The target is an HNH endonuclease, possibly a single domain of it: MVKTYVKDGIEYTSSNHRMIYNPEFHFKHNKAWTLKDIAYLCGMWESTKKKDISLALGRTEGTCMSKVCGLKKRGEFNRYKRMFKEV

The starting binder is a nanobody, numbered sequentially along its chain: QVQLQESGGGLVQPGGSLRLSCTASESFYSGSVIGWYRQISGKERELVARIDVKTGYTDYSDSVKGRFTITRDNTKNTVYLQMNSLKRGDTAVYYCNALRYSDDVLRNIWGQGTQVTVSS

Structure prediction before any mutation:
């Protein structure tokens, strides 16, 4: 059972202070990943806090972590990382 | 001090255009995801568009794609929403929202809202 707390109307996990699913901010929850979103995820993954990536993508940290794990297992992570271009 | 300042709302005819502005305080702008939400009377507030000011990464709701454009000017700590081809269904109060982490604490602030009315 995951213990949580509420601060300023937002619910977080007690163990690692991650925001629990919030439909106002995680608006991509359960939606298909686009190529744009995957490239952003992989391109930012090694240089940016996971919390910040989560906010930008509109997906929970757990969802982002699971996606990267799957891409690495399939050998696809580096391909998408190379697709990403910063502006 | 005011942390988010919105402007640009008003009355416009169908097919018209408006440009909304949201200026964040210096301490809030950097590292933020800034966006526009709207609340149509009698409905829950919904996302319109958002931008990661560091990278320029954007996202839009399906209802505004192709008509609205969100942009940033990091030298002015300002995000703009250009609204073209406005429809009566776009009538709402539009809110600027800024989200950022500071020392693992989420900072979440909302503007006061600006009314956009599309009517002939």

All the structures and binding effects here are computed, so however plausible they look, they are predictions and not measurements.

What does Y57D do in the binder's CDR2? It is expected to hurt. In the starting design, the tyrosine lies against the target's K36, Y40 and L57 and hydrogen-bonds to its D37. The variant cannot be placed reliably on the target, so its contacts are unknown, but aspartate gives up the ring and could bring a negative charge close to D37.

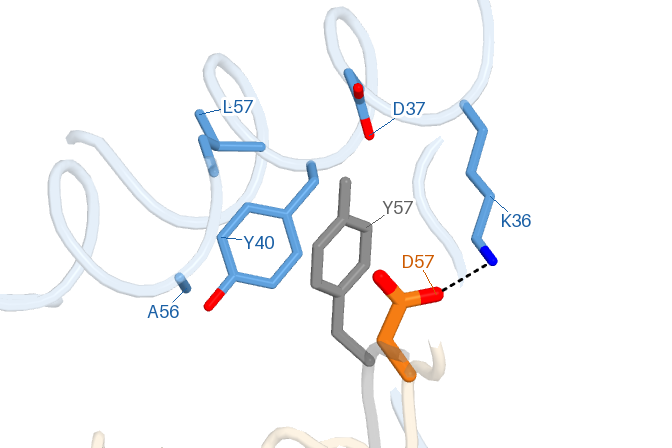
Y57D beside target K36, D37, Y40 and L57, with the old side chain in gray, the new one in orange and target residues in blue. Dashes in these pictures mark polar contacts in a single prediction; the text follows the consensus of the predictions, so the two can differ.

How does K54Q+D59V+L106M, spread over CDR2 and CDR3, fare? It scores below the starting design and has no dependable pose. Binder K54 originally just grazes target T48, while binder L106 rests on target L55. Binder D59 touches target F27 and forms a salt bridge with target K28, which valine cannot keep. That may matter, but these mutations arrive together and share the result.

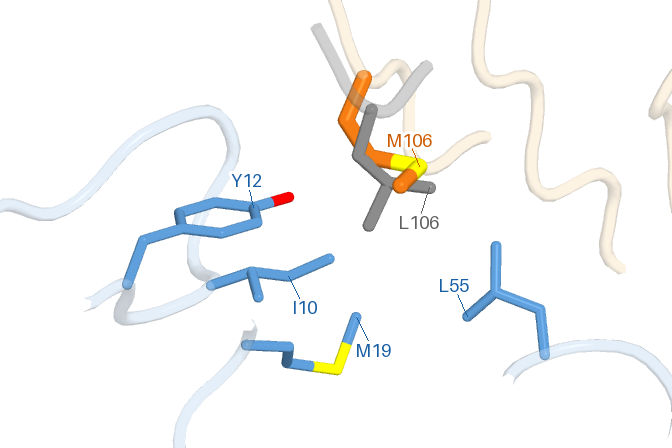
L106M with target I10, Y12, M19 and L55.

What happens with Y57N in CDR2? The variant is expected to be a weaker binder, and its placement is again uncertain. Asparagine is neutral and can donate a hydrogen bond, so charge repulsion cannot be the whole story at this position. More likely, a short side chain cannot cover the target's K36, Y40 and L57 as the ring does.

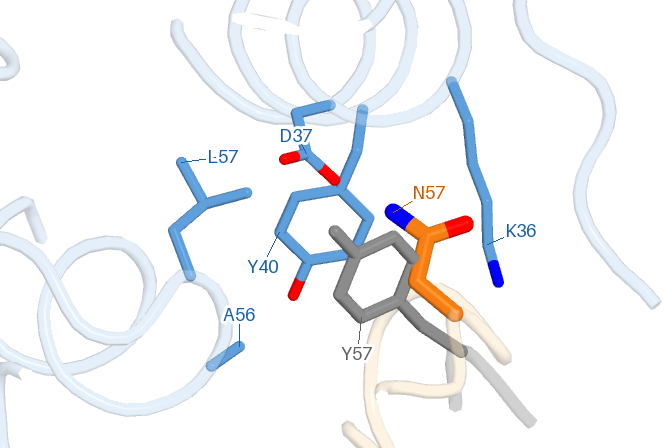
Y57N laid onto the earlier design's pose, near target K36, D37, Y40 and L57.

What is the effect of L106E in CDR3? It is predicted to destabilize the complex. The binder's leucine makes a nonpolar contact with the target's L55, and a carboxylate there would probably shed water without gaining a charged partner. With no trustworthy pose for the variant, that remains an inference.

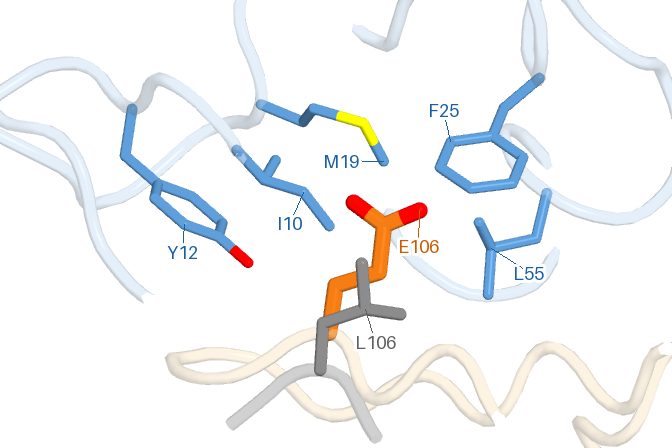
L106E laid onto the earlier design's pose, near target I10, Y12, M19, F25 and L55.

Where does Y57K+L99S+Y101R, in CDR2 and CDR3, leave the design? The modelled interface deteriorates, and no clear binding arrangement emerges. Besides the ring at 57, the binder loses L99, which touches target F25 and L55, and Y101, which touches target K51 and L55. Polar or charged replacements plausibly strip away too much nonpolar contact, though their separate effects are unknown.

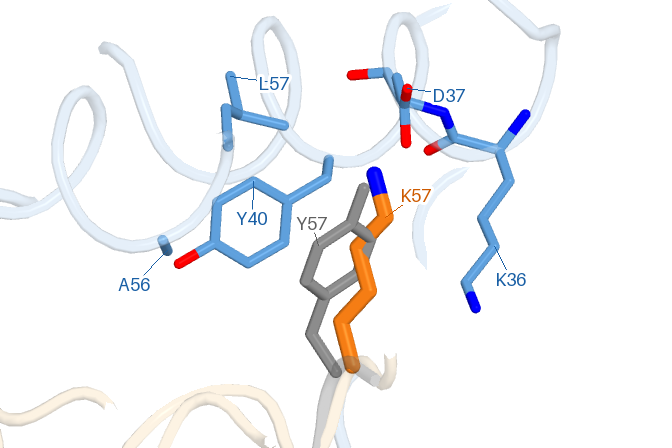
Y57K laid onto the earlier design's pose, near target K36, D37, Y40 and L57.

How about D59E+L99R+Y101E, in the same two loops? This variant scores below the starting design. Glutamate at binder position 59 keeps the charge that pairs with target K28, and one at 101 could in principle pair with target K51. However, two side chains that rest on target L55 become charged, and the pose is too uncertain to show whether any ion pair forms.

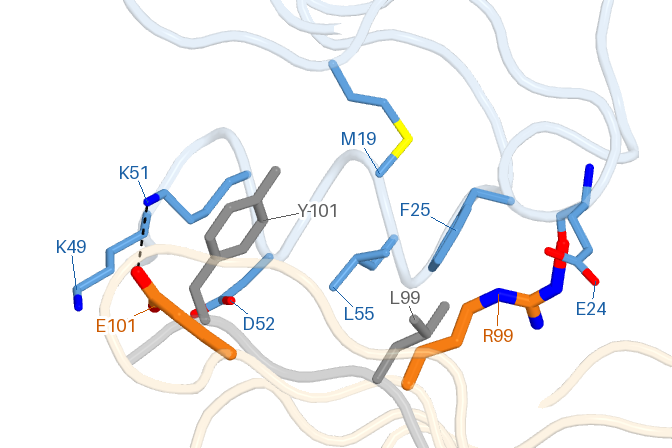
L99R and Y101E with target F25, K51, D52 and L55.

What comes of D59E+N97S+Y101I, also in CDR2 and CDR3? The combination is expected to hurt. Binder N97 only brushes target F25, so the more conspicuous changes are a longer acid facing target K28 and the loss of the ring against target K51 and L55. The variant has no reliable pose, and no mutation can be singled out.

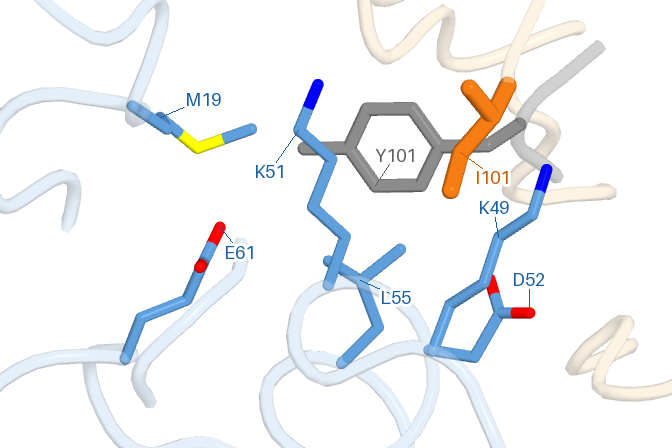
Y101I with target M19, K51, D52 and L55.

What does T55V do in CDR2? The modelled interface improves greatly, and this variant becomes the incumbent. Threonine touches the target's Y40 and M44, whereas valine sits against its M44, F84 and E86. Swapping a hydroxyl for a methyl barely alters the size, and probably suits these largely nonpolar neighbors better.

The change also reaches further. In CDR3, binder V105 now meets target K7, and L106 gains contact with target M19 and a backbone hydrogen bond to target Y12. Meanwhile, the framework's Y37 and R45 lose their polar links to target E24, and its L47 leaves target F27. The gain may therefore owe something to a shift of the whole binder.

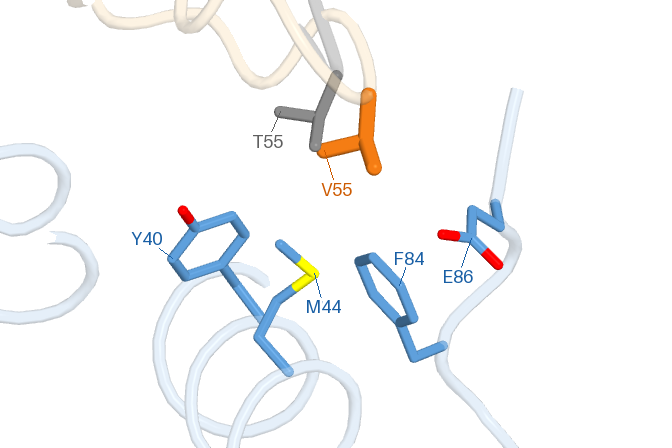
T55V with target Y40, M44, F84 and E86.

With T55V in place, how does D59I in CDR2 compare? It is predicted to destabilize the complex. Isoleucine nestles against target F27, K28 and L57, but gives up the salt bridge to K28. The framework contacts with target E24 and F27 return, while CDR3 loses contacts with target K7, I10 and K51. The added nonpolar contact apparently does not repay the lost ion pair and the looser CDR3.

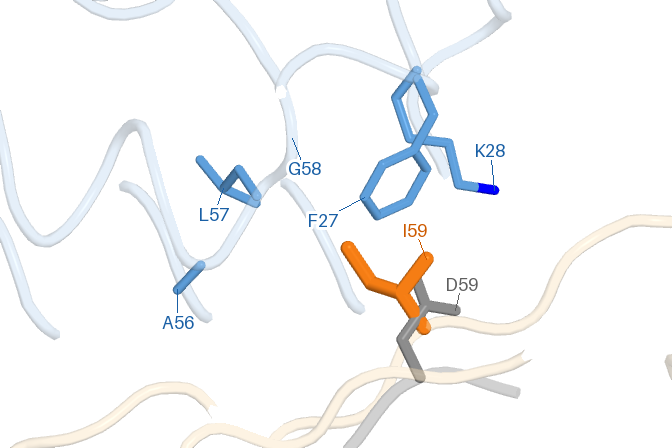
D59I with target F27, K28, A56 and L57.

What about V55I, one carbon larger at this CDR2 position? It scores far below the incumbent. Isoleucine keeps target M44 and F84, touches Y40 and loses E86, while binder D59 regains target F27. These modest differences do not readily explain so large a drop. Taken with the threonine result, it suggests a site that wants a side chain both nonpolar and small.

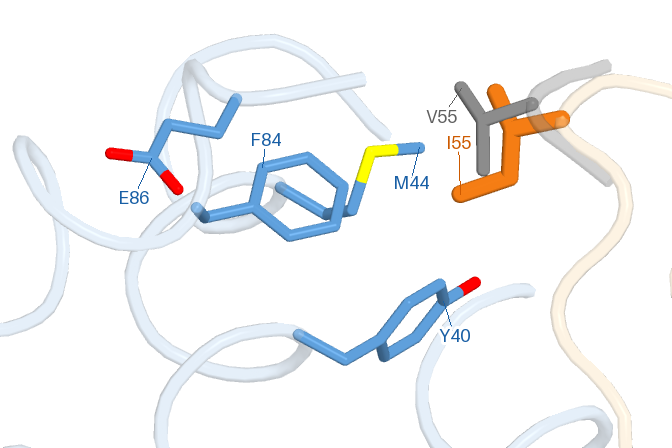
V55I with target Y40, M44, F84 and E86.

How does the incumbent respond to Y57S in CDR2? The variant is expected to be a much weaker binder, and it cannot be positioned with confidence. The incumbent's tyrosine spans target K36, Y40, A56 and L57 while hydrogen-bonding to D37. Serine retains a hydroxyl, but probably has neither the reach to use it nor the surface to fill the space.

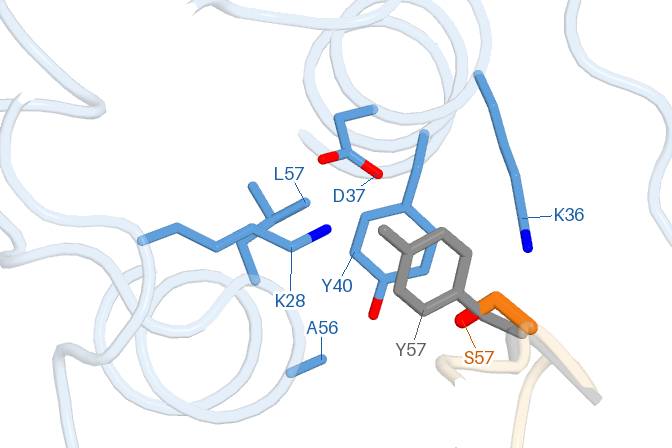
Y57S laid onto the earlier design's pose, near target K36, D37, Y40, A56 and L57.

What follows from V33P+Y57T+R100K, one mutation in each CDR? The modelled interface deteriorates sharply, leaving no dependable pose. Binder V33 normally rests on target L55 and A56, and proline might distort the backbone there. Binder R100 has only a marginal contact with target L55. Losing Y57 fits the earlier pattern, though this variant does not isolate it.

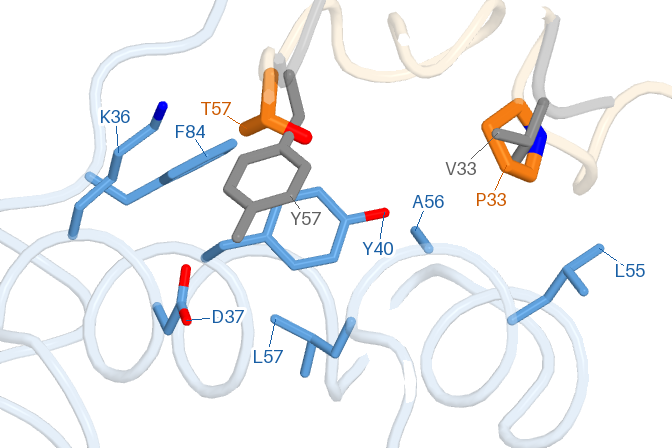
V33P and Y57T laid onto the earlier design's pose, near target K36, D37, Y40, L55 and A56.

How does D52E+K54R+D103N, in CDR2 and CDR3, turn out? It is predicted to stabilize the complex, and all three mutations join T55V in the new incumbent. At binder position 52, a hydrogen bond to target Y40 gives way to contact with target A56. Lysine at 54 only skims target M44, S47 and T48, but arginine, with its extra donors, hydrogen-bonds to T48. Binder T58 also gains a hydrogen bond to target K36. Position 103 has no steady target contact before or after. The new bonds are a plausible explanation, but the credit belongs to the set.

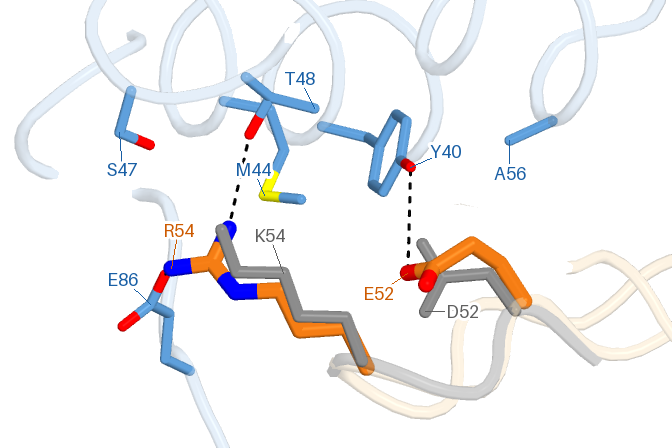
D52E and K54R with target Y40, M44, S47, T48 and A56.

What does L99Q do in CDR3? The variant scores above the incumbent and takes its place. Glutamine touches target F25 and L55 just as leucine does, so the contacts do not explain the gain. Perhaps its methylene groups preserve the packing while its amide stays comfortable in water. The earlier serine and arginine variants here carried other mutations, so they offer no clean comparison.

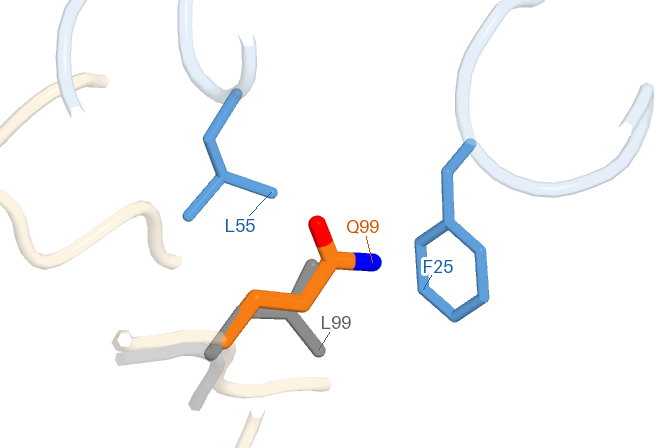
L99Q with target F25 and L55.

And E52I+Y57D+N108A, across CDR2 and CDR3? This set is expected to hurt badly. Isoleucine keeps position 52 against target A56, but alanine loses the contact that binder N108 has with target F25. Aspartate at 57 forms a salt bridge with target K36, yet sits close to the like-charged D37 and no longer covers Y40, A56 or L57.

Elsewhere, binder V33 leaves target A56, V55 leaves target M44, and T58 loses its backbone hydrogen bond to target K36. Blame cannot be divided exactly, but a new salt bridge seems poor compensation for the ring and the contacts around it.

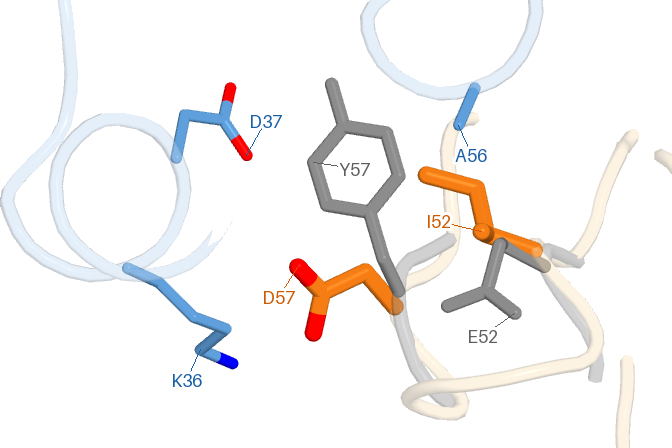
E52I and Y57D with target K36, D37 and A56, the old binder laid onto the new pose.

What is the effect of V105E in CDR3? The variant scores about level with the incumbent and is not kept. Valine simply touches target K7, whereas glutamate forms a salt bridge with it, hydrogen-bonds to target Y5 and lies against target Y12. The cost of taking a charge out of water may cancel what these interactions provide.

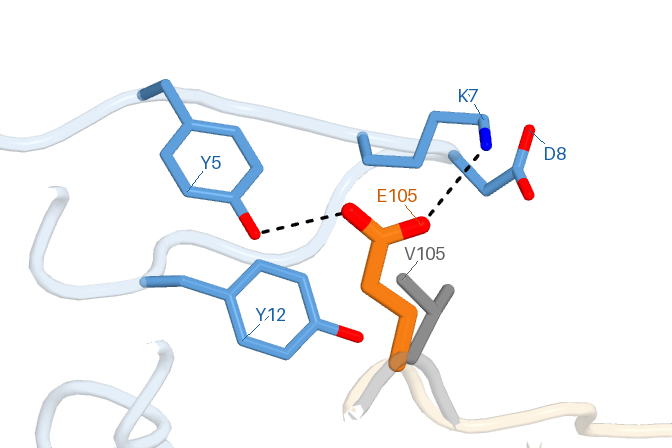
V105E with target Y5, K7, D8 and Y12.

How does L106M fare by itself in CDR3? The modelled interface is about as good as before, so leucine stays. Both side chains sit among target I10, M19, F25 and L55, and the backbone hydrogen bond to target Y12 persists. Elsewhere, binder D59 gains target F27 while V55 loses target Y40 and F84. Given the earlier glutamate result, this site seems to want nonpolar bulk but allow some freedom of shape.

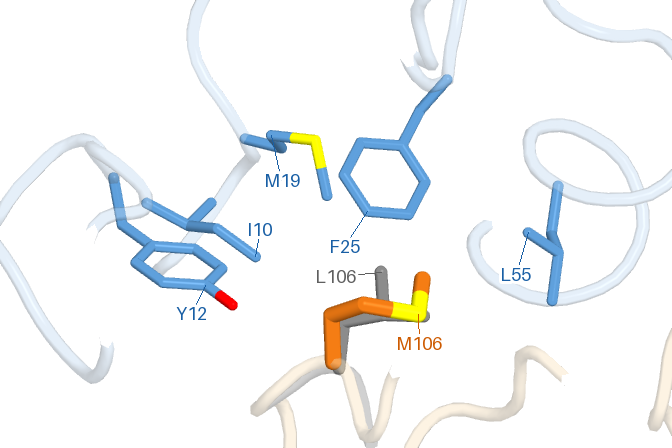
L106M with target I10, Y12, M19, F25 and L55.

What happens with G31N+V33L+R50G in CDR1 and CDR2? It is predicted to destabilize the complex severely, and the variant has no reliable placement. Binder G31 lies at the fringe of target D52 and L55, and V33 fits against target L55 and A56, so larger residues might crowd that helix. Glycine at 50 removes an arginine that rests on target F27 and hydrogen-bonds to the backbone of target L55. Any of these changes could contribute.

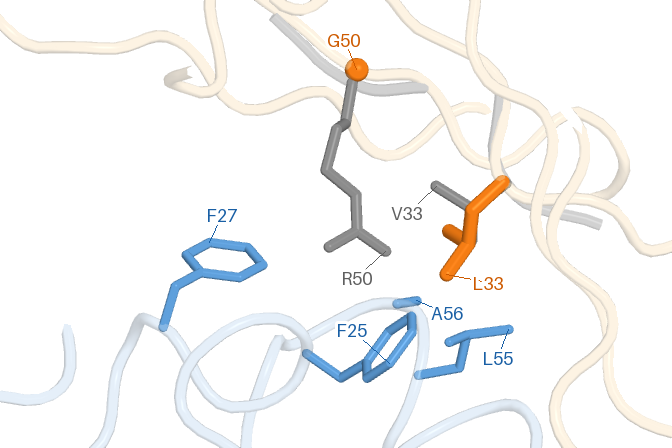
V33L and R50G laid onto the earlier design's pose, near target F25, F27, L55 and A56.

What does V105M do in CDR3? It is expected to make little difference, and valine stays. Methionine extends the contact from target K7 to Y5 and Y12 as well. Since glutamate is also neutral in effect here, extra contact with this part of the target appears to add little.

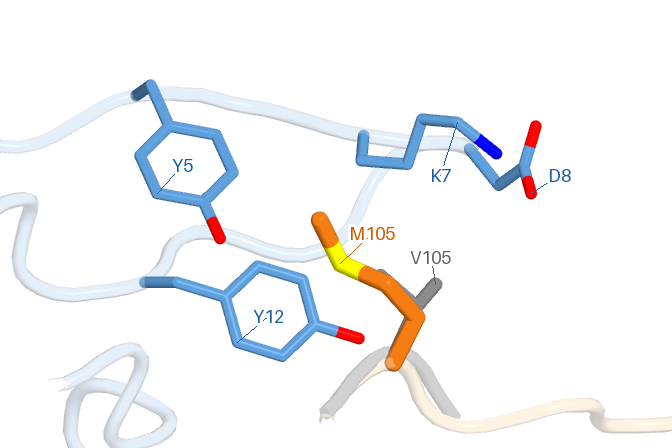
V105M with target Y5, K7, D8 and Y12.

The best design overall is D52E+K54R+T55V+L99Q+D103N, which scores far above the start and has a confidently modelled interface: QVQLQESGGGLVQPGGSLRLSCTASESFYSGSVIGWYRQISGKERELVARIEVRVGYTDYSDSVKGRFTITRDNTKNTVYLQMNSLKRGDTAVYYCNAQRYSNDVLRNIWGQGTQVTVSS

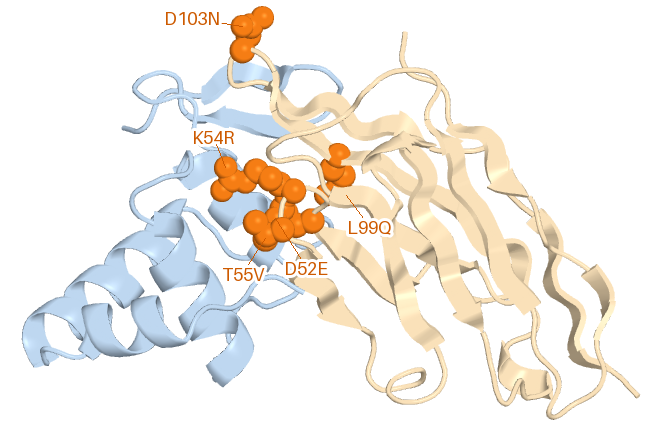
The final complex, with the target in pale blue, the binder in pale orange and side chains that differ from the start as orange spheres.

The predictions favor a closely fitted CDR2. Binder position 55 prefers valine against target Y40, M44, F84 and E86, with both polar threonine and larger isoleucine far behind. Position 57 favors tyrosine, whose ring covers target K36, Y40, A56 and L57 while the residue hydrogen-bonds to D37, and every variant that replaces it scores lower. Position 59 does better with aspartate paired to target K28 than with isoleucine. E52, R54 and N103 are favored as a group, with the arginine bonding to target T48.

Around the target's F25 and L55, the predictions favor glutamine over leucine at binder position 99, and leucine or methionine at 106, whose backbone bonds to target Y12. V33, R50 and Y101 also contact target L55 and seem worth keeping, although they are only ever changed in combinations. Position 105 accepts valine, glutamate or methionine about equally.

The predictions argue against short polar residues at 57, extra bulk at 55, an acid at 106, and trading the salt bridge at 59 for nonpolar contact. They also give no reason to add contacts for their own sake: the largest modelled gain comes from replacing a single hydroxyl with a methyl.